# Fitting a nanobody to Halomonas Cas2

An exposed methionine, its flexible, greasy side chain projecting from a strand, lay at the centre of this site on the CRISPR-associated endonuclease Cas2 from Halomonas. The structures and binding effects described here, however plausible, were computed and never measured.

Target: MAVTGVNWLVCYDIRDSRRLRRVHRCCRHWGMPLQRSVFACALKAEDLGVMIEELRSLMDEGEDDVRLYPIEDLANAIIQGTTRLPLMVESLIRMQQQGIVDDDREPEG

Starting nanobody: QVQLQESGGGLVQAGGSLRLSCAASGNIFSLLVMGWYRQAPGKEREFVAAIFYGGSTDYADSVKGRFTISRDNAKNTVYLQMNSLKPEDTAVYYCASGDGLYWGQGTQVTVSS

In silico complex, binder last:
């Protein structure tokens, strides 16, 4: 593949509801929700820098926690429980397609 | 599992334009990066363009300035606008996920002189 980028897990814990909404909107622009307050993003190096600056401008460093972890991929992730997340690669848990896909949830936190 | 379905190929005169679409369904994590590749008869498949979920793009030098990739994340659909087409753009065009694991069946683009 000629495309170069790195996958990131973006995780946050935002103490204020207004800041939380804005951080969530930022993350929705750059990536896909995996679970509450956790996003998967594929980012070129330039975009990572832009996203980090955006997140910093939206958070309160004294109260809030934002973390970005580089990952290789989520092909081997194990998913358990009842959730409304986008489906992962089929080699995971053998998730059956019907009734699991839902990416319209409102932010929580 | 991801399903990719291309459409919009066809026959067009040199200098003309064509817009390809790729509808994607299934495991949307593989859709964080989507791209277009092409293969002319007797040649190896080559990269054309890619687009990241956030909108950043990459292009092969041979198509820069003539082709534009875009995506509609709400529809899980990727587009390739091809302008100023040349006979050497003739190929089967494939939509692919950025991890290289999923490919469409391809759509033929033929540019006549």
């Amino acid at each position: 593949m000629a495309v170069t980028g790195v996958n990131w897990l973006v995780c946050y814990d935002i103490r204020d509801s207004r800041r939380l909404r804005r951080v969530h909107r930022c993350c929705r622009h750059w990536g896909m929700p995996l679970q509450r307050s956790v996003f998967a993003c594929a980012l070129k190096a330039e975009d990572l820098g832009v996203m980090i600056e955006e997140l910093r401008s939206l958070m309160d460093e004294g109260e809030d926690d934002v973390r970005l972890y580089p990952i290789e991929d989520l092909a081997n992730a194990i998913i358990q429980g009842t959730t409304r997340l986008p489906l992962m690669v089929e080699s995971l848990i053998r998730m059956q397609q019907q009734g699991i896909v839902d990416d319209d949830r409102e932010p929580e936190g | 599992q991801v399903q990719l379905q291309e459409s919009g190929g066809g026959l067009v005169q040199a200098g003309g334009s064509l817009r390809l679409s790729c509808a994607a369904s299934g495991n949307i994590f593989s859709l964080l990066v989507m791209g277009w590749y092409r293969q002319a008869p007797g040649k190896e498949r080559e990269f054309v363009a890619a687009i990241f979920y956030g909108g950043s793009t990459d292009y092969a030098d041979s198509v820069k300035g003539r082709f534009t990739i875009s995506r509609d994340n709400a529809k899980n659909t990727v587009y390739l606008q091809m302008n100023s087409l040349k006979p050497e753009d003739t190929a089967v065009y494939y939509c692919a996920s950025g991890d290289g694991l999923y490919w469409g069946q391809g759509t033929q683009v033929t540019v006549s002189s």

Numbering is sequential along each chain and follows no antibody scheme. Initially, the binder's CDR1 residues I28 and L32 touched that methionine, target M32, while CDR2 reached target V3, K44 and D47. Each round was compared with the parent sequence, the best design so far.

## Round 1: Y53N + Y102R

Y53 in CDR2 lay against target G31 and M32; Y102 in CDR3 had no stable contact. After these substitutions, predicted affinity was far lower, and no reliable pose emerged. Losing the ring over M32 may have hurt, but so may the added charge.

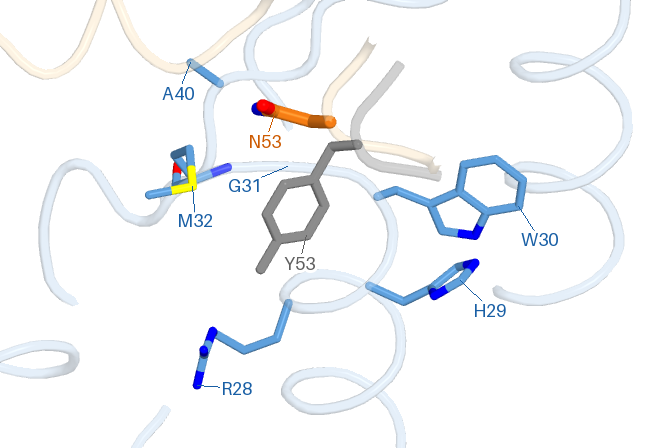
Y53N near target G31 and M32, with the old side chain gray, the new one orange and target residues blue. The close-ups each come from a single predicted structure, whose polar contacts are dashed; the text follows the consensus of the predictions, so the two can differ.

## Round 2: N27Y + F29L

In CDR1, N27 grazed target M88, and F29 rested on target A40 and L74. With both substitutions, the modelled binder held the target more firmly, and they were carried forward. In a shifted pose, Y27 met target L87, and L29 met M32, L34 and M88. Covering more nonpolar surface probably helped, though neither substitution was tested alone.

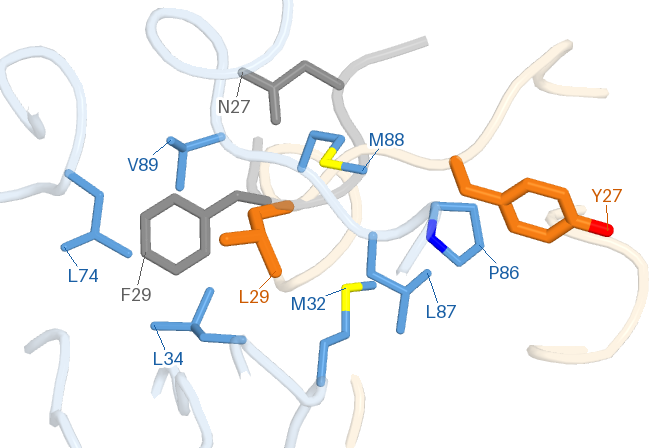
N27Y + F29L among target M32, L34, L87 and M88.

## Round 3: Y27A + Y53G

Binder Y27 touched target L87, while Y53 covered target H29, G31 and M32. Computed affinity after these substitutions stood far below the parent's. No pose was dependable; removing both rings presumably sacrificed too much packing.

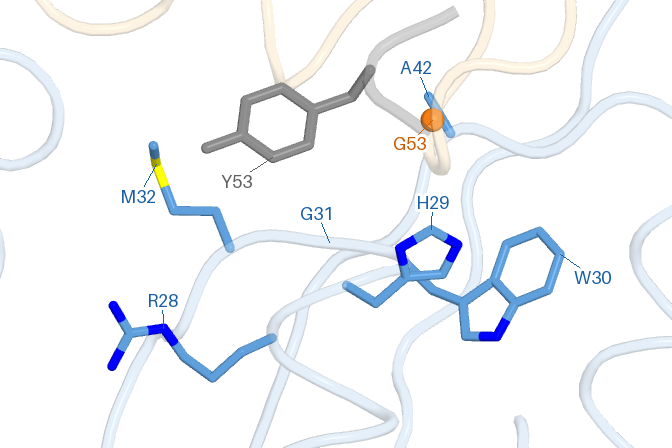
Y53G beside target H29, G31 and M32.

## Round 4: Y102G

Binder Y102 now leaned on target E90 and hydrogen-bonded to it. Y102G left a stronger predicted binder and joined the parent sequence. Glycine made no lasting contact, but the pose shifted: binder G26 formed backbone hydrogen bonds to target V89 and E90, and I28 regained target M32. Removing the ring apparently let CDR1 settle more favorably.

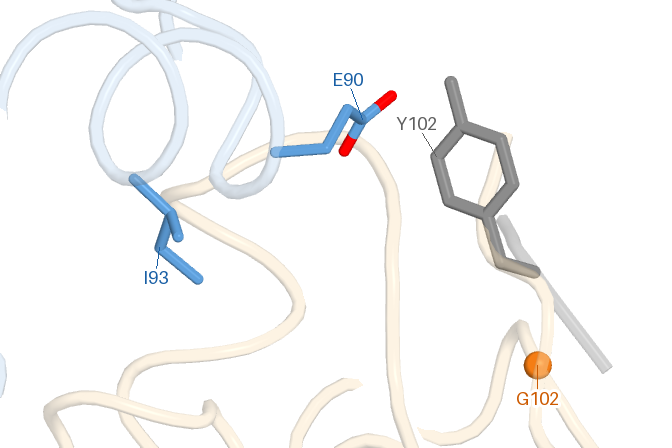
Y102G near target E90 and I93.

## Round 5: L32V + Y53G + D58T

Binder L32 touched target M32 and A40 to A42, Y53 spanned target H29 to M32, and D58 formed a salt bridge with target K44. With these substitutions, the binder was expected to bind less avidly. It docked differently: V32 only brushed target R28, G53's backbone bonded to H29, and T58 met T4, L92 and M95. These contacts seemingly could not replace the lost packing and charge pair.

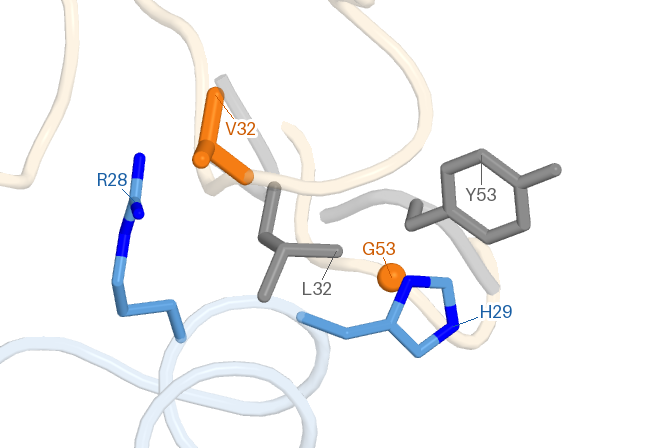
L32V + Y53G near target R28 and H29, with the old binder laid onto the new pose.

## Round 6: L29F + F52Y

Binder L29 touched target D73 and L74; F52 in CDR2 sat among target V3, G5 and A42 to K44. Swapped into the parent, the pair left predicted binding about the same and was not kept. F29 reached target L34, A40 and L74, and Y52 added a hydrogen bond to the T4 backbone. Binder I28 lost target M88, perhaps offsetting those gains.

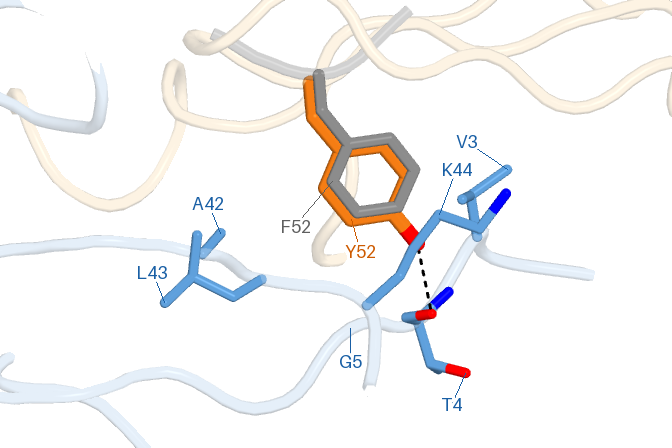
F52Y among target V3, T4, G5 and K44.

## Round 7: I28T + L29F

Binder I28 nestled against target M32 and L87 to V89, bonding backbone to backbone with L87; L29 touched target D73 and L74. After these substitutions, computed affinity was lower. F29 found broader packing, but T28 made only glancing contact, and the shifted pose broke G26's hydrogen bonds. The smaller, polar threonine was the likelier cause.

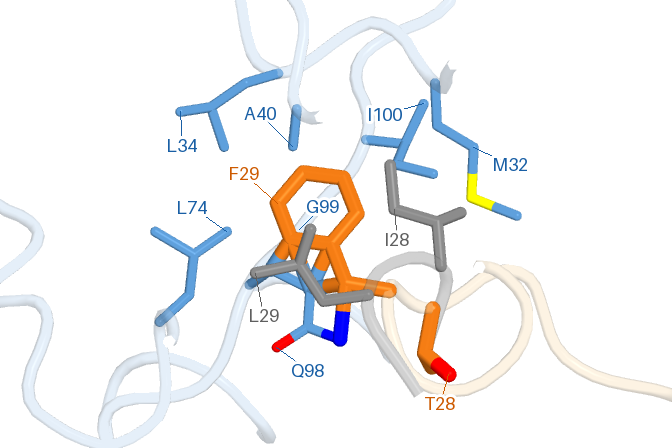
I28T + L29F near target M32, L34, A40 and L74, with the old binder laid onto the new pose.

## Round 8: G26A + L31D + S56L

Binder G26 bonded to target V89 and E90, L31 touched V89, and S56 in CDR2 hydrogen-bonded to target D47. With these substitutions, the modelled binder held the target far less firmly and had no convincing pose. Each was suspect: alanine restricts the backbone, aspartate suits a valine neighbor poorly, and leucine lacks serine's hydroxyl.

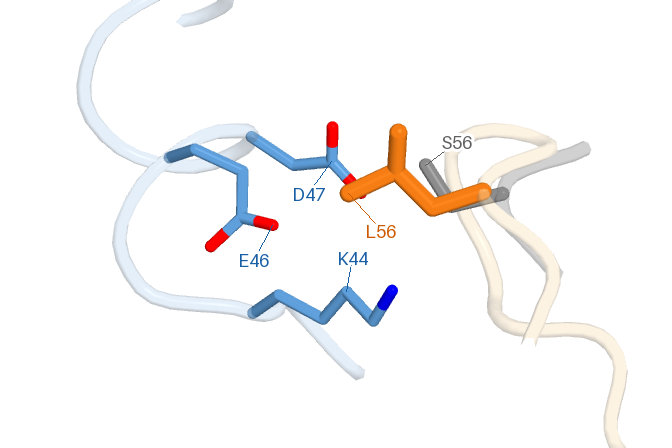
S56L near target K44 and D47, with the variant laid onto the earlier pose.

## Round 9: I28T

Binder I28, against target M32 and L87 to V89, was now changed alone. Predicted affinity stood below the parent's. T28 merely skimmed the patch and, although binder Y27 gained target M32 and M88, G26's bonds vanished as the pose moved. Isoleucine's nonpolar bulk appeared to anchor the loop.

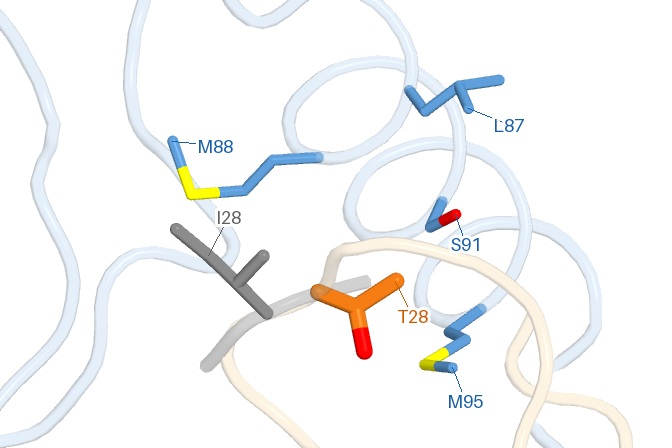
I28T near target L87 and M88, with the old binder laid onto the new pose.

## Round 10: L29F + L31F + F52Y

Binder L29 touched target D73 and L74, L31 touched V89, and F52 lay between V3 and K44. The substitutions left a stronger predicted binder and were carried forward. F29 covered target M32 to L34, A40 and L74, while F31 stayed on V89. Y52 bonded to the target's T4 and G5 backbone, binder D58 also bonded to that T4 backbone, and I28 reached target L92.

Only L31F distinguished this variant from round 6, so it made the difference in this background. Its larger ring may have covered V89 better or steadied the loop.

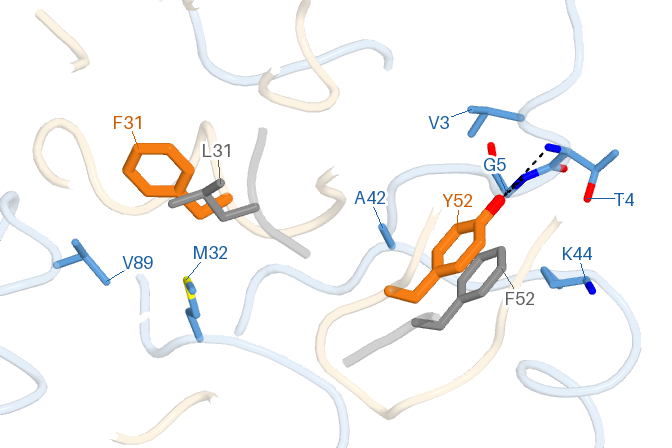
L31F + F52Y with target T4, G5 and V89.

## Round 11: I28T

Binder I28 now contacted target M32, L87, V89 and L92. With threonine there, the binder was expected to bind less avidly. The pose slipped, T28 made little contact, and binder G26 and Y27 lost their hydrogen bonds. The new aromatic residues evidently could not replace this anchor.

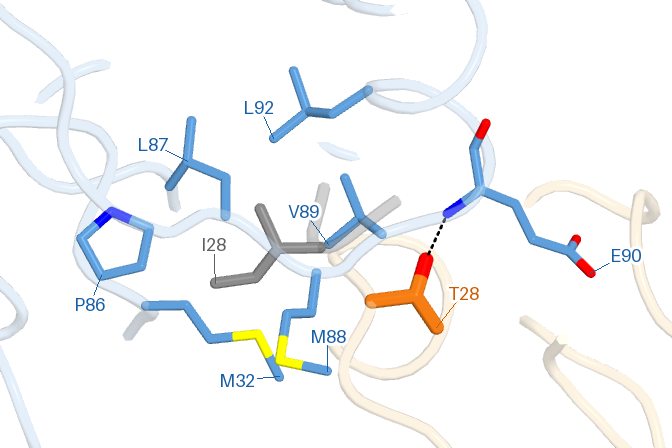
I28T among target M32, L87, V89 and L92.

## Round 12: L32H + Y53F + D58S

Binder L32 touched target M32, A40 and C41, Y53 covered G31 and M32, and D58 engaged T4 and K44. Swapped into the parent, these substitutions severely impaired predicted binding, leaving no trustworthy pose. Polar histidine in a nonpolar spot and the loss of aspartate's charge were plausible causes, but could not be separated from Y53F.

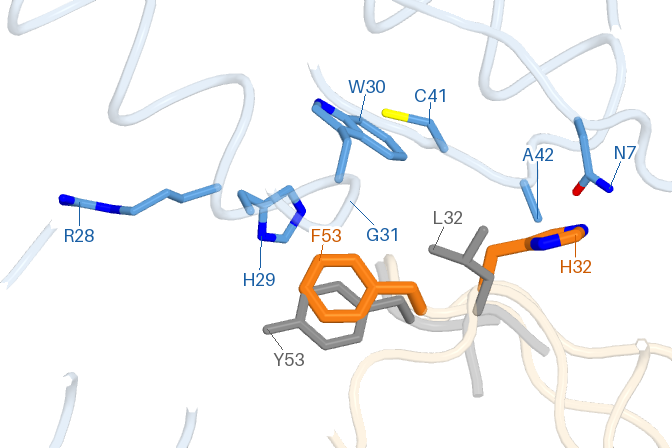
L32H + Y53F near target G31, C41 and A42, with the variant laid onto the earlier pose.

## Round 13: L32Y + T57Q

Binder L32 sat against target M32, A40 and C41; T57 in CDR2 bonded through its backbone to target K44. After these substitutions, computed affinity was far lower, with the pose unresolved. Glutamine could in principle keep a backbone bond, so crowding by tyrosine seemed the likelier problem.

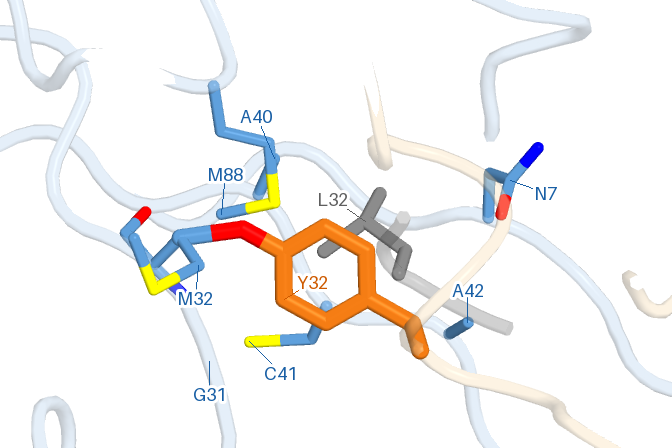
L32Y beside target M32, A40 and C41.

## Round 14: F29L + Y53W

Binder F29 covered target M32 to L34, A40 and L74, and Y53 lay on G31 and M32. With these substitutions, the modelled binder held the target far less firmly. L29 retained only target L34 and L74. W53 kept its packing and bonded to the G31 backbone, but binder D58 lost its bonds to target T4. Leucine had served at 29 earlier, so tryptophan or the changed surroundings may have mattered.

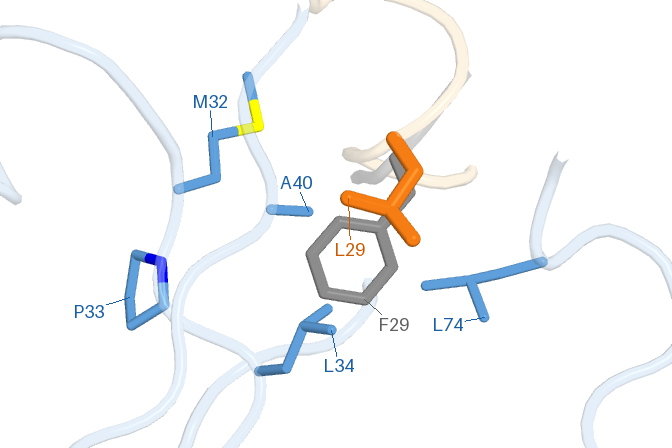
F29L among target M32, P33, L34, A40 and L74.

## Round 15: G54N

G54 in CDR2 lightly brushed target H29 and W30. Predicted affinity after G54N stood below the parent's. Asparagine rested on W30, but binder D58 lost its hydrogen bonds to target T4, suggesting that the added side chain disturbed the loop.

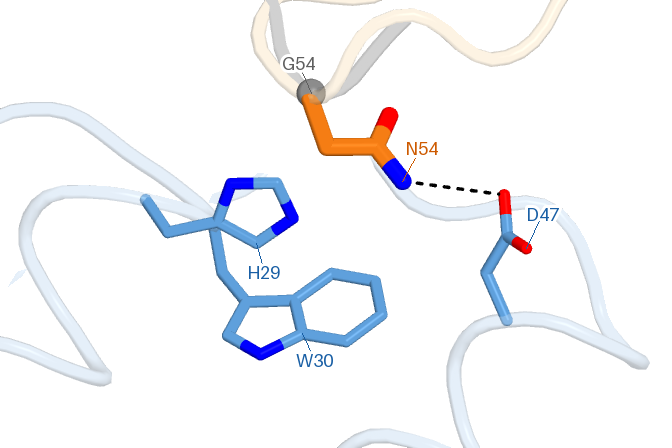
G54N near target H29, W30 and D47.

## Round 16: G26I + Y27K + V33F

Binder G26 bonded to target V89 and E90, Y27 packed against and bonded to L74, and V33 touched V3. The substitutions left a much weaker predicted binder with no credible pose. Crowding at 26 or 33, or losing the ring at 27, could each explain this.

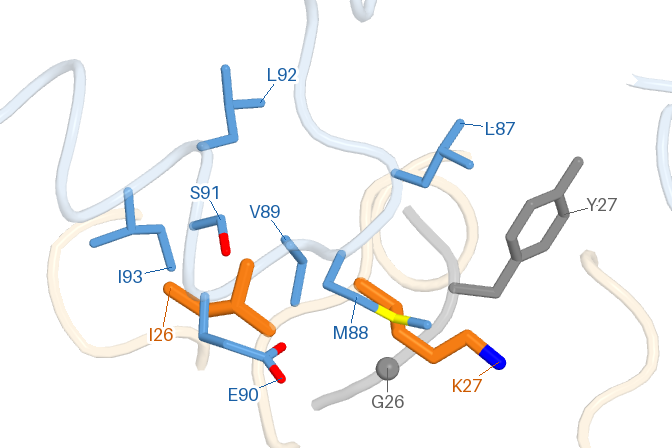
G26I + Y27K near target L87 to I93, with the variant laid onto the earlier pose.

## Round 17: G26I + G54Q + S56H

Binder G26 bonded to target V89 and E90, G54 bordered H29 and W30, and S56 bonded to D47. With these substitutions, the binder was expected to bind far less avidly, and its placement was uncertain. Larger side chains probably obstructed these close approaches, though none was isolated.

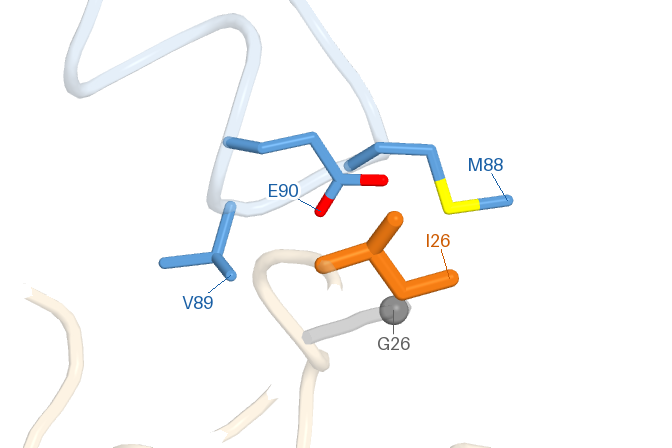
G26I beside target M88, V89 and E90, with the variant laid onto the earlier pose.

## The best design and what the target wants

The round 10 design was best overall, with a confidently modelled interface and far stronger predicted binding than the start. It carried N27Y + L31F + F52Y + Y102G, position 29 having returned to phenylalanine.

Final nanobody: QVQLQESGGGLVQAGGSLRLSCAASGYIFSFLVMGWYRQAPGKEREFVAAIYYGGSTDYADSVKGRFTISRDNAKNTVYLQMNSLKPEDTAVYYCASGDGLGWGQGTQVTVSS

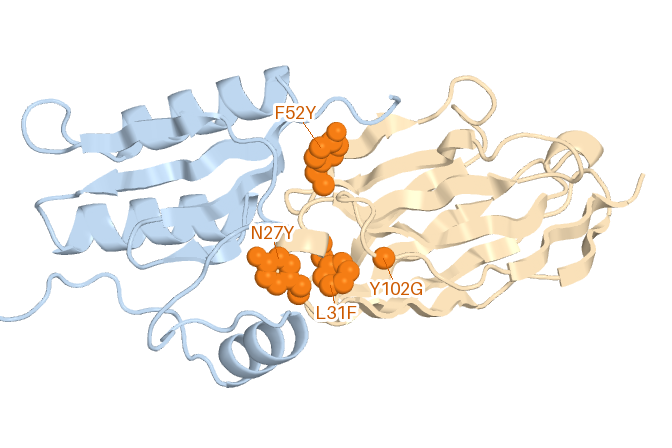
The final complex, with the target pale blue, the binder pale orange and side chains differing from the start as orange spheres.

The predictions favored a hydrophobic CDR1 spread across target M32, L74 and L87 to L92. The clearest evidence supported binder I28 as the anchor, F31 over target V89, and glycine at 102, which apparently let G26 bond to target V89 and E90. Binder Y27, F29 and L32 completed this surface, though their support came from combined substitutions.

In CDR2, the favored design placed Y52 by the target's T4 and G5 backbone and Y53 over target M32, with glycine at 54. Binder S56 offered a hydroxyl to target D47, and D58 a negative charge to target K44.

The predictions argued against threonine at binder position 28 and asparagine at 54. More tentatively, since these changes never came alone, they disfavored enlarging G26 or S56, replacing L32 or Y53, and removing the charge of D58.